# Shaping a minibinder for 2-dehydropantoate 2-reductase

The target is 2-dehydropantoate 2-reductase from Bacillota, an enzyme of pantothenate biosynthesis. Its site combines a largely hydrophobic helical surface with neighbouring strands and loops that offer polar and charged groups.

Target sequence: MKFLIYGAGVIGSIFAGKLASVGYNVTVLARNQRYEDMTANGIILQNAYSDRKEVSKVRVIDHLEPSDVYDYILVIMQKTQVNSVLPYLAKNQSENIVFVVNNPLGYDEWLKCIGQKRLMIGFPAAGGELKNGVVNYFIGRGIARAFQTTTFGELDGKTTSRLTALVKAFNRSHIPTVTSSNMDAWQKTHVALVTSIANALYIHKSNNYALSKSTKDIQLMIQGIKEGFQVIEALGYKVTPRKLHYFKLG

The binder has 63 residues and meets this site with two strands, two helices and their loops.

Starting sequence: MSKEFTASFEILTPNEFVLTINGKEFKFTVEDVKEILRSLGPRSSFPPETIAQEVASEMLSRQ

Structure prediction before any mutation:
Amino acid sequence: MKFLIYGAGVIGSIFAGKLASVGYNVTVLARNQRYEDMTANGIILQNAYSDRKEVSKVRVIDHLEPSDVYDYILVIMQKTQVNSVLPYLAKNQSENIVFVVNNPLGYDEWLKCIGQKRLMIGFPAAGGELKNGVVNYFIGRGIARAFQTTTFGELDGKTTSRLTALVKAFNRSHIPTVTSSNMDAWQKTHVALVTSIANALYIHKSNNYALSKSTKDIQLMIQGIKEGFQVIEALGYKVTPRKLHYFKLG
Amino acid sequence: MSKEFTASFEILTPNEFVLTINGKEFKFTVEDVKEILRSLGPRSSFPPETIAQEVASEMLSRQ
């Protein structure tokens, strides 16, 4: 199983390093200083909860040729960067393009360029920081819990052999991973929870200790989460035929 | 169409709340949130969104 990780940021490095560490064939597309550092030193991961460092050597490229084919291309970058790489992904002959990109506005541009047959959606339950060529990272640990777990899905919600194989590869690589039959609802729910927490941290300039001392700001954060979920429930009425029945039960 | 995904959020008291995902309840207090925030270690160099995802992950792992 041959992977291209298209994007050498924090998430891309975590996925590439973990997949490579168990013997998958991993290539990373990187540019500039990140290309040089990864080529010379490999991927250096350090778990945020331990002092252990892992080094994984991977093939590094700085452009994608049409005939350079992979079983999966994982596109891992900010939504604003995706449009510039769509032409290269469209010309490339790889059959499975997995967008691991926060995109609450939908996938119409990607569908036009890539087509539904090639396109899959992912959400990473991982994060960290890249500093001095080292990725300090965390990975969500709970397989049975929706927000702890890296998640992949088809646009139509079906379980496919390509989806199952991708999820299996990630779990073998010590990235707890599950499927979702509704990636859009999943992403909206995640945004409702995480947005309010991020806003509370932003007020304290990312100082988690300062926020931890403010009962008032944590209570405001919790109220913000409730309001975010109320919006999602209202949107659920508009997009799910059985949502009205769901409200009667809950 | 695909399987229904369900989620809800309820505040029980000023210090207690419940997140329900696909029928499973996750109960927390304000003190649980404070403990999680302290336990991460220094994170001020991380983007707020990254820390927030880490906090959410820890909330759901500390049953």

All structures and binding outcomes here are computer predictions, not measurements. Each mutant is made from the template, the best design so far, and compared with it. Substitutions are always in the binder. Residues numbered above 63 belong to the target, and lower-numbered target residues are marked as such.

## The strand turn and the second helix

With proline 14 to serine, asparagine 15 to threonine, valine 30 to asparagine and glutamate 49 to methionine, would the binder hold the target more firmly?

Prediction: No, about as firmly as before. Positions 14 and 15 lose their hydrogen bonds to Gln219, Asn30 still rests against Ile218, and Met49 packs closer to Val194 and Ala198. Gains and losses may cancel, and the template stays.

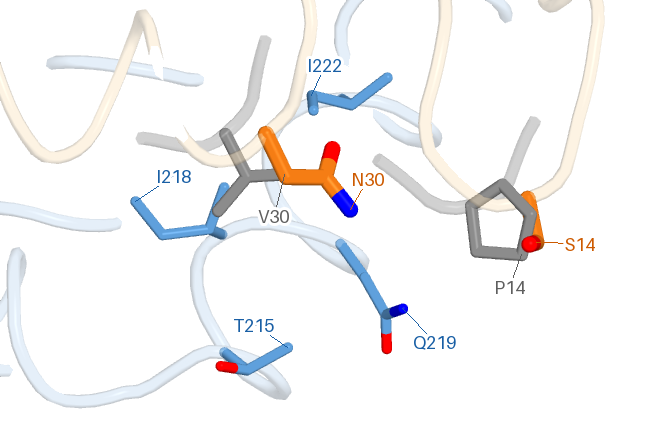
Valine 30 to asparagine and proline 14 to serine near Ile218 and Gln219, with old side chains gray, new ones orange and target residues blue. These views use one predicted model apiece and draw its polar contacts as dashes; the text counts only contacts that most of the models share.

Is threonine 50 to phenylalanine likely to hurt the interaction?

Prediction: No, it probably stays the same. Thr50, in the second helix, lies against Gly127 and Phe138. The larger ring keeps only Phe138, so its bulk seems to add little in this setting.

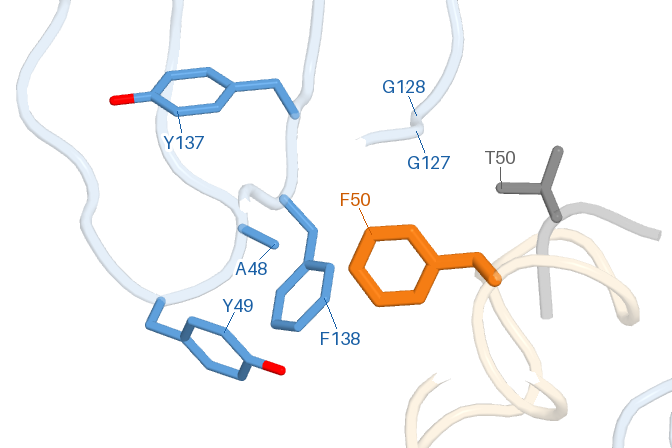
Threonine 50 to phenylalanine, with Gly127, Gly128 and Phe138.

What does leucine 60 to methionine do to affinity?

Prediction: It raises it. Leu60, near the end of the second helix, contacts Phe147, while methionine also reaches Gln148. Its longer, flexible side chain may follow this target loop better. Met60 enters the template.

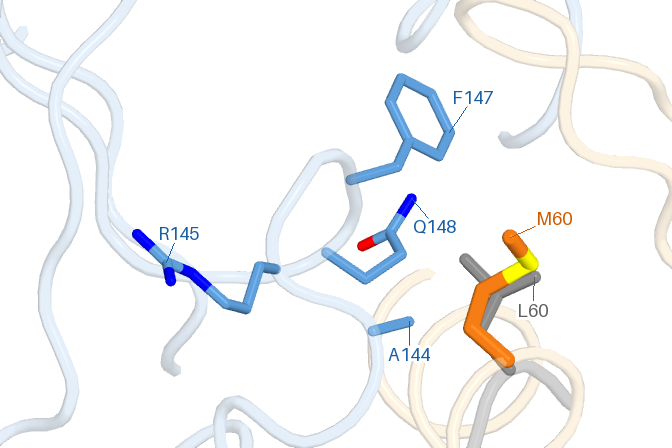
Leucine 60 to methionine beside Phe147 and Gln148.

Does the mutant with glutamate 49 to aspartate, alanine 56 to leucine, serine 57 to glutamine and glutamate 58 to arginine outperform the template at binding?

Prediction: No, they perform alike. Position 49 remains marginal, Leu56 exchanges Gln148 for Phe147, and Gln57 reaches Phe138 and Gln148. Reversing the charge at 58 removes a salt bridge with Arg141, perhaps offsetting the new packing.

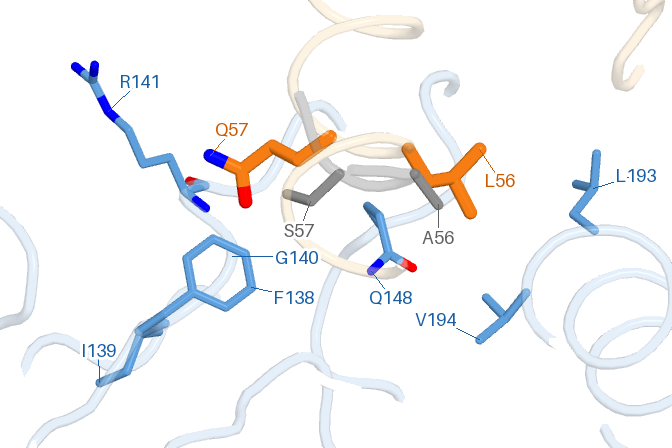
Alanine 56 to leucine and serine 57 to glutamine near Phe138, Gln148 and Leu193.

Does proline 14 to lysine compromise binding?

Prediction: No, it matches the template. The turn between the strands loses a backbone hydrogen bond to Gln219, which therefore seems dispensable.

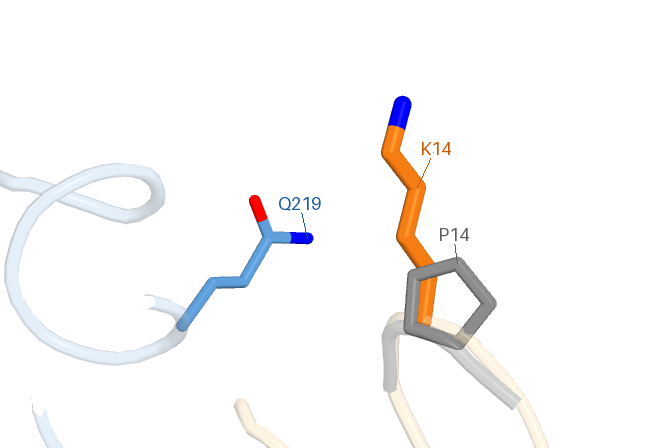
Proline 14 to lysine beside Gln219.

## The loops and adjoining helices

Would asparagine 15 to tyrosine, glycine 41 to serine, serine 45 to threonine and methionine 60 to glutamine give a firmer hold?

Prediction: No, about the same hold. Positions 15 and 41 lose hydrogen bonds to Gln219 and Asn208, respectively. Thr45 preserves the hydroxyl and the bond to Glu129, while Gln60 keeps Gln148 and trades Phe147 for Ala144. The contacts do not explain why the losses are tolerated.

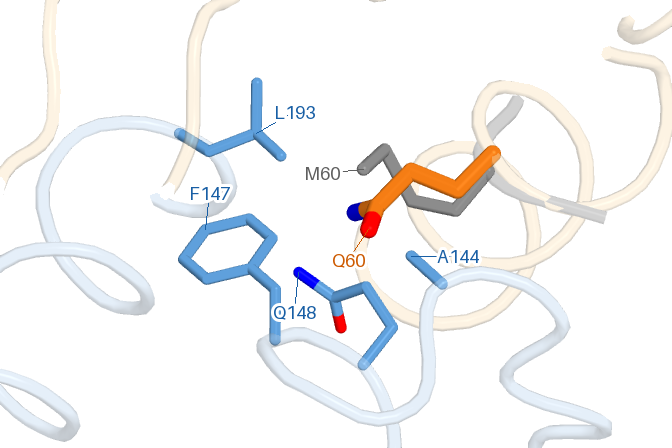
Methionine 60 to glutamine near Ala144, Phe147 and Gln148.

Are leucine 37 to alanine, alanine 52 to glycine, glutamine 53 to asparagine and serine 57 to asparagine likely to hurt the interaction?

Prediction: Yes, severely. Ala37 loses packing against Asn208 and Leu211, and Gly52 only grazes Ile197 and Ala198. Asn53 bonds to His190 instead of the Pro124 backbone, while position 57 stays peripheral. Shortening three side chains probably leaves gaps, and glycine can weaken a helix, but no single substitution can be blamed.

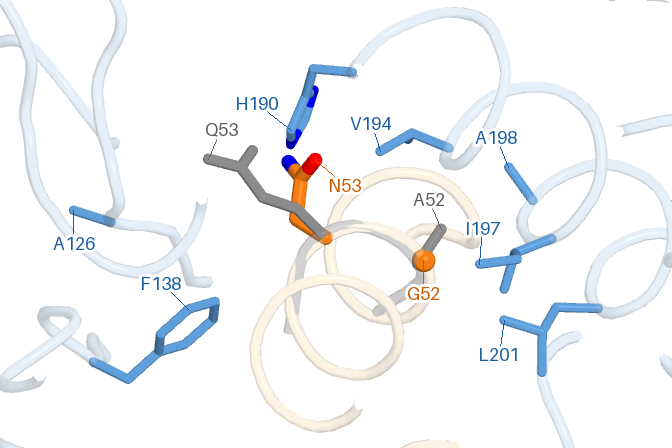
Glutamine 53 to asparagine and alanine 52 to glycine near His190, Val194 and Ile197.

How does serine 2 to lysine affect affinity?

Prediction: It leaves it about unchanged. Ser2 only brushes Ser181, and lysine approaches more residues, including Asp156, without engaging them. This tip of the chain appears to contribute little.

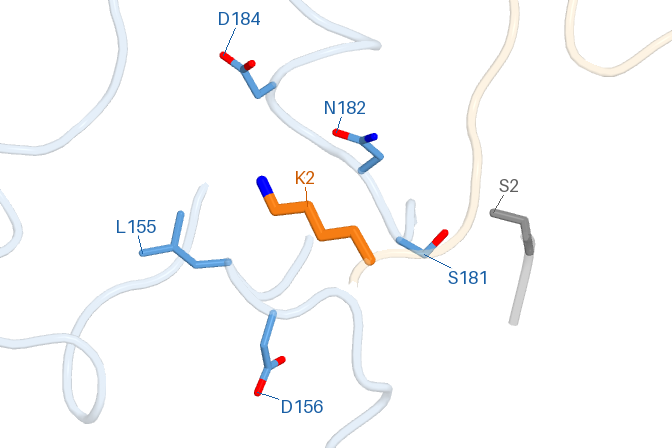
Serine 2 to lysine near Asp156 and Ser181, with the old binder laid onto the new pose.

Does the arginine 43 to glutamate mutant outperform the template?

Prediction: No, it underperforms. Arg43 lies against Asn208 and bonds to it through the backbone, whereas glutamate makes no lasting target contact. Nearby binder Phe46 also loses its backbone bond to Ser206, suggesting that the shorter, oppositely charged side chain unsettles the loop between the helices.

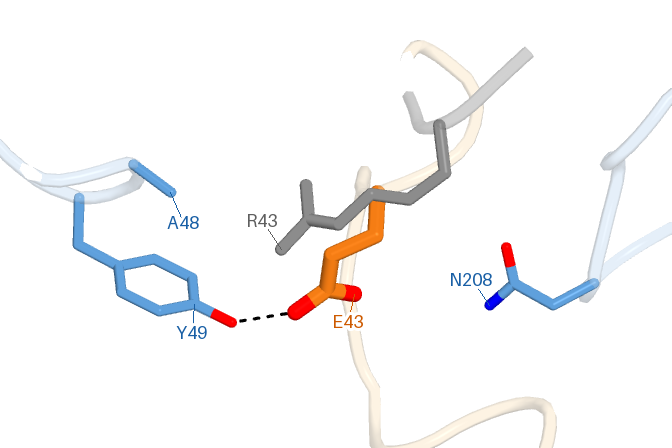
Arginine 43 to glutamate, with target Ala48, Tyr49 and Asn208.

Do lysine 34 to glutamine, serine 45 to asparagine, isoleucine 51 to valine and serine 57 to glutamine compromise binding?

Prediction: No, the mutant matches the template. Gln34 keeps the hydrogen bond to Thr215 and adds one to the Ser212 backbone, while Gln57 gains bonds to Ala125 and Gln148. These may balance the bond to Glu129 lost at 45 and the Ser206 contact lost at 51.

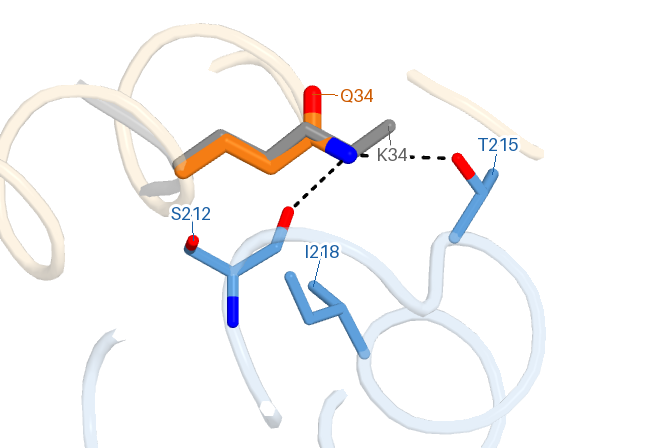
Lysine 34 to glutamine beside Ser212, Thr215 and Ile218.

## The contact face of the second helix

With threonine 50 to phenylalanine, glutamine 53 to isoleucine, alanine 56 to leucine and methionine 60 to leucine, would the binder hold on more firmly?

Prediction: Yes, more firmly. Phe50 leaves Phe138 and reaches target Val10 and Ile11. Ile53 gives up the bond to Pro124 but adds Ala125, Val194 and a backbone bond to Gln148. Leu56 and Leu60 keep their predecessors' partners.

More nonpolar bulk plausibly fills this hydrophobic surface better. The credit belongs to the combination, especially as Phe50 alone makes no clear difference in the starting design. All four substitutions enter the template.

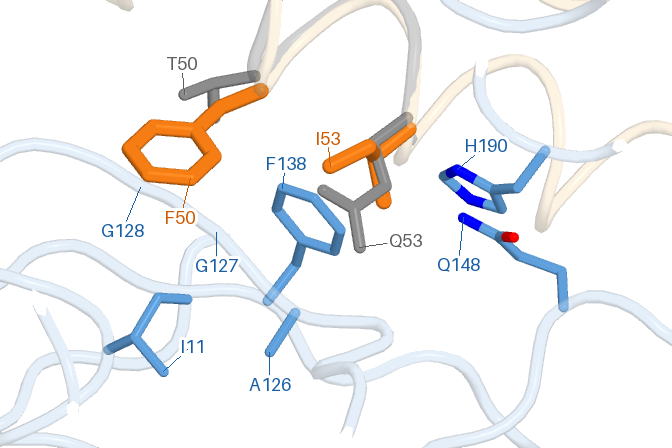
Glutamine 53 to isoleucine and threonine 50 to phenylalanine, with target Ile11, Phe138, Gln148 and His190.

Is leucine 56 to glutamate likely to hurt the interaction?

Prediction: Yes, greatly. Leu56 sits against Gln148 and Leu193. Glutamate finds a hydrogen bond to His190, but the binder shifts and its Phe5 loses Phe147, Trp186 and Thr189. Burying a charge beside Leu193 and Val194 probably costs more than the bond repays.

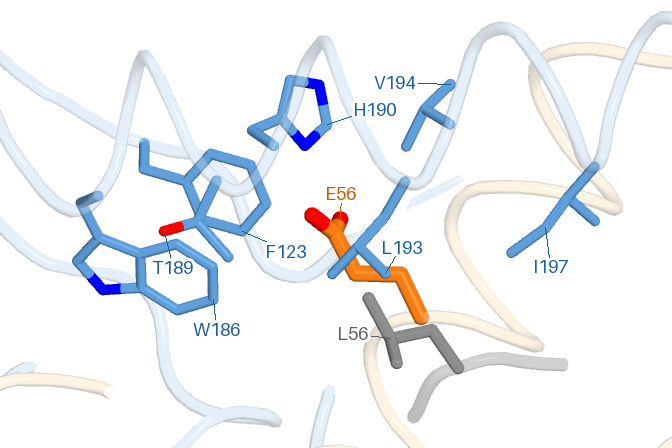
Leucine 56 to glutamate among His190, Leu193 and Val194.

What does glutamate 54 to methionine do to affinity?

Prediction: It lowers it sharply. Glu54 hydrogen-bonds to target Tyr49 and leans on Phe138. Methionine touches both rings but loses the bond, suggesting that packing cannot replace a carboxylate partner for the tyrosine.

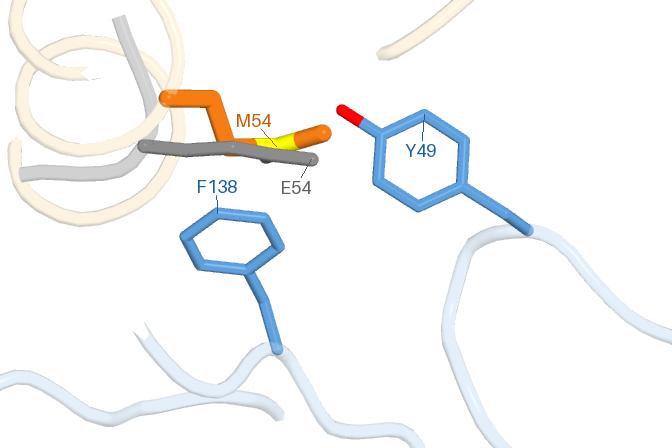
Glutamate 54 to methionine beside target Tyr49 and Phe138.

## The strands and the first helix

Does the proline 14 to arginine mutant outperform the template?

Prediction: No, they perform alike. Both residues bond to Gln219 through the backbone, and the long, charged side chain finds no further partner.

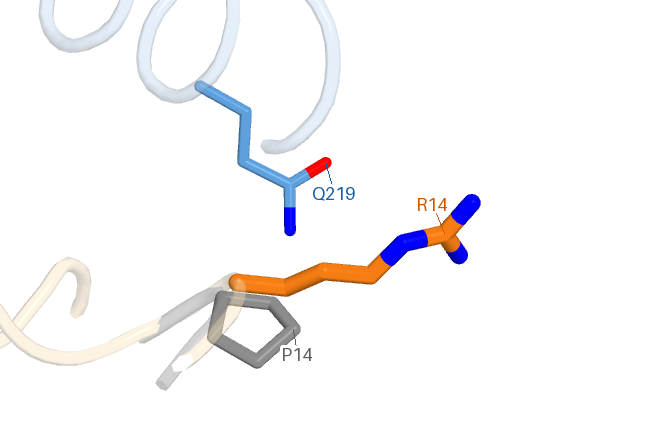
Proline 14 to arginine beside Gln219.

Do isoleucine 11 to serine, threonine 20 to tyrosine, valine 33 to isoleucine and glutamate 58 to tryptophan compromise binding?

Prediction: Yes, heavily. The small, polar Ser11 loses packing against Ile222, Gln223 and Lys226, and Trp58 trades the Arg141 salt bridge for contact with Ala144. Tyr20 merely skims Pro241, while Ile33 adds Met221. An earlier mutant tolerates losing that salt bridge, so position 11 is a plausible cause, though it is not tested alone.

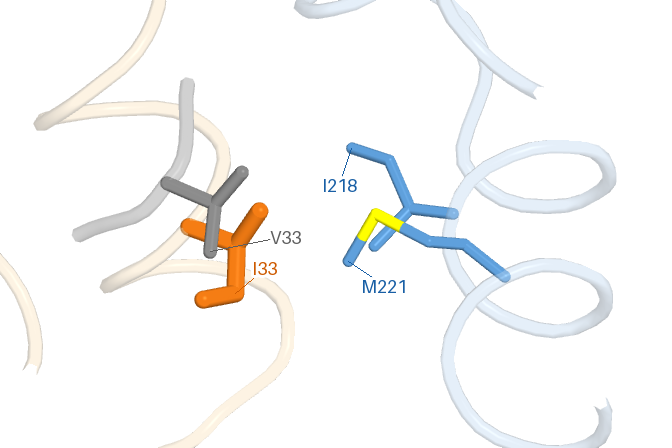
Valine 33 to isoleucine beside Ile218 and Met221.

## Both helices and their connecting loop

Would phenylalanine 46 to tryptophan give the binder a firmer hold?

Prediction: Yes, a firmer one. Tryptophan retains Gly128, Glu129, Asn136 and the backbone bond to Ser206, and adds target Ala48, Tyr137 and Phe138. Its broader ring system seems to cover the target's strands more fully. Trp46 enters the template.

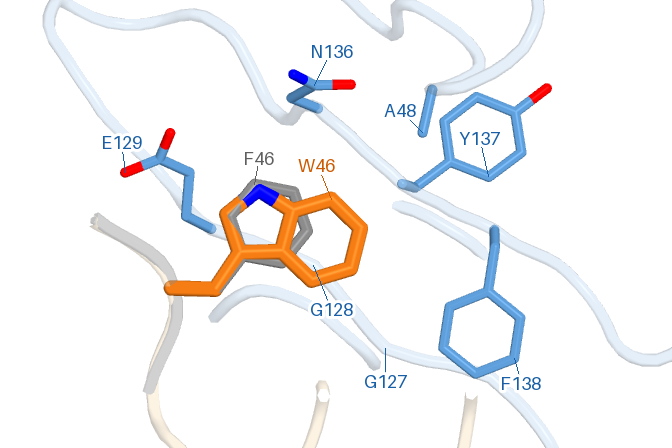
Phenylalanine 46 to tryptophan, with target Ala48, Glu129, Asn136, Tyr137 and Phe138.

Are phenylalanine 9 to leucine, valine 30 to leucine, leucine 37 to histidine and glutamate 58 to tyrosine likely to hurt the interaction?

Prediction: Yes, by a wide margin. Leu9 keeps the same partners with less bulk, and Leu30 adds Thr215 and Gln219. His37 places a polar ring against Leu211, Tyr58 loses the Arg141 salt bridge, and binder Arg43 loses its bond to Asn208. A poorer fit and lost polar links may both contribute, but their effects cannot be separated.

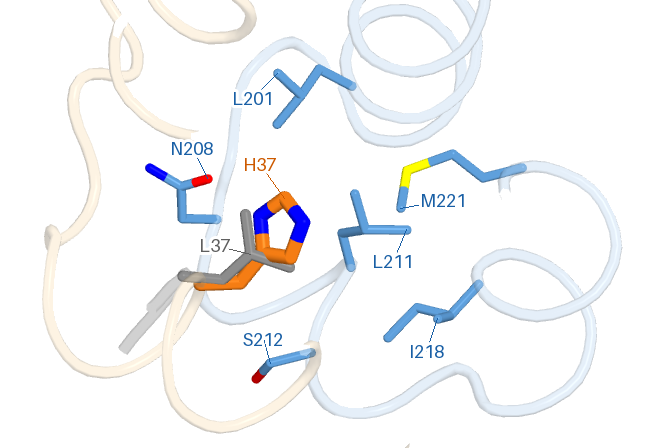
Leucine 37 to histidine among Asn208, Leu211 and Ser212.

How does isoleucine 53 to leucine affect affinity?

Prediction: It lowers it greatly. Ile53 nestles among Phe138, His190 and Val194, but the mutant cannot be placed reliably on the target, so its contacts offer no explanation. Since the two residues are isomers, the position of the branch may matter.

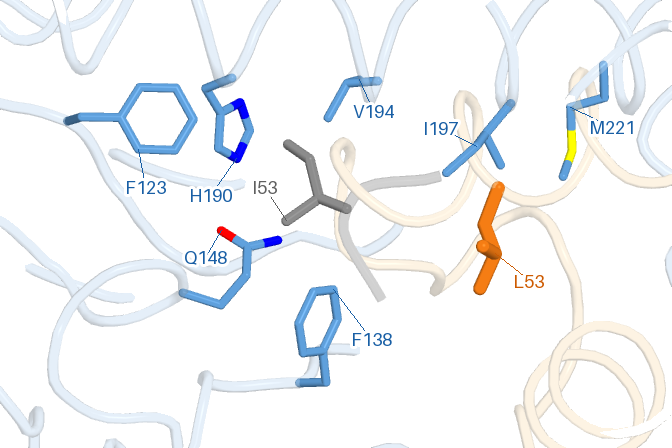
Isoleucine 53 to leucine near Phe138, His190 and Val194, with the mutant laid onto the template's pose.

## The whole interface

The best design in this ranked series carries phenylalanine 46 to tryptophan, threonine 50 to phenylalanine, glutamine 53 to isoleucine and alanine 56 to leucine, with position 60 back at leucine. It is predicted to bind far better than the start, and its interface is modelled with confidence.

Final sequence: MSKEFTASFEILTPNEFVLTINGKEFKFTVEDVKEILRSLGPRSSWPPEFIAIEVLSEMLSRQ

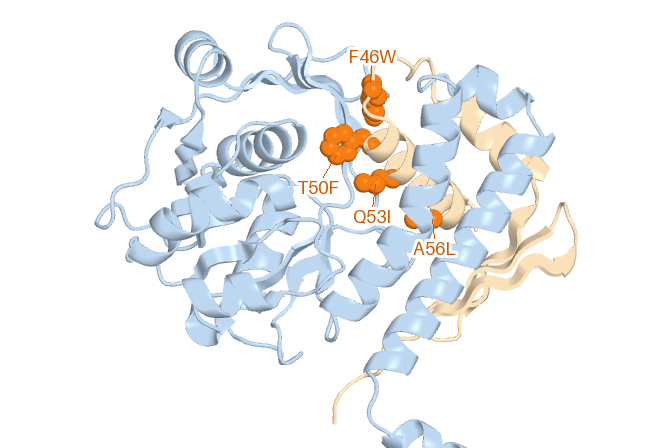
The final complex, with the target pale blue, the binder pale orange and side chains that differ from the start as orange spheres.

The predictions favor a broad aromatic at binder position 46, lying across the target's strands, and a closely fitted nonpolar face on the second helix. That face combines Phe50, Ala52, isoleucine specifically at 53, Leu56 against Leu193, and leucine or methionine at 60. Binder Phe5, Phe9, Ile11 and Leu37 extend the hydrophobic contact along the target's helices, although none is tested alone.

Among polar residues, the predictions favor keeping Glu54 for target Tyr49 and Arg43 for Asn208, with weaker evidence for Glu58 opposite Arg141. Positions 2 and 14 tolerate the substitutions tried. Binding is expected to suffer from glutamate at 43 or 56, leucine at 53, loss of the hydrogen bond at 54, and combinations that shrink well-packed side chains or make them polar.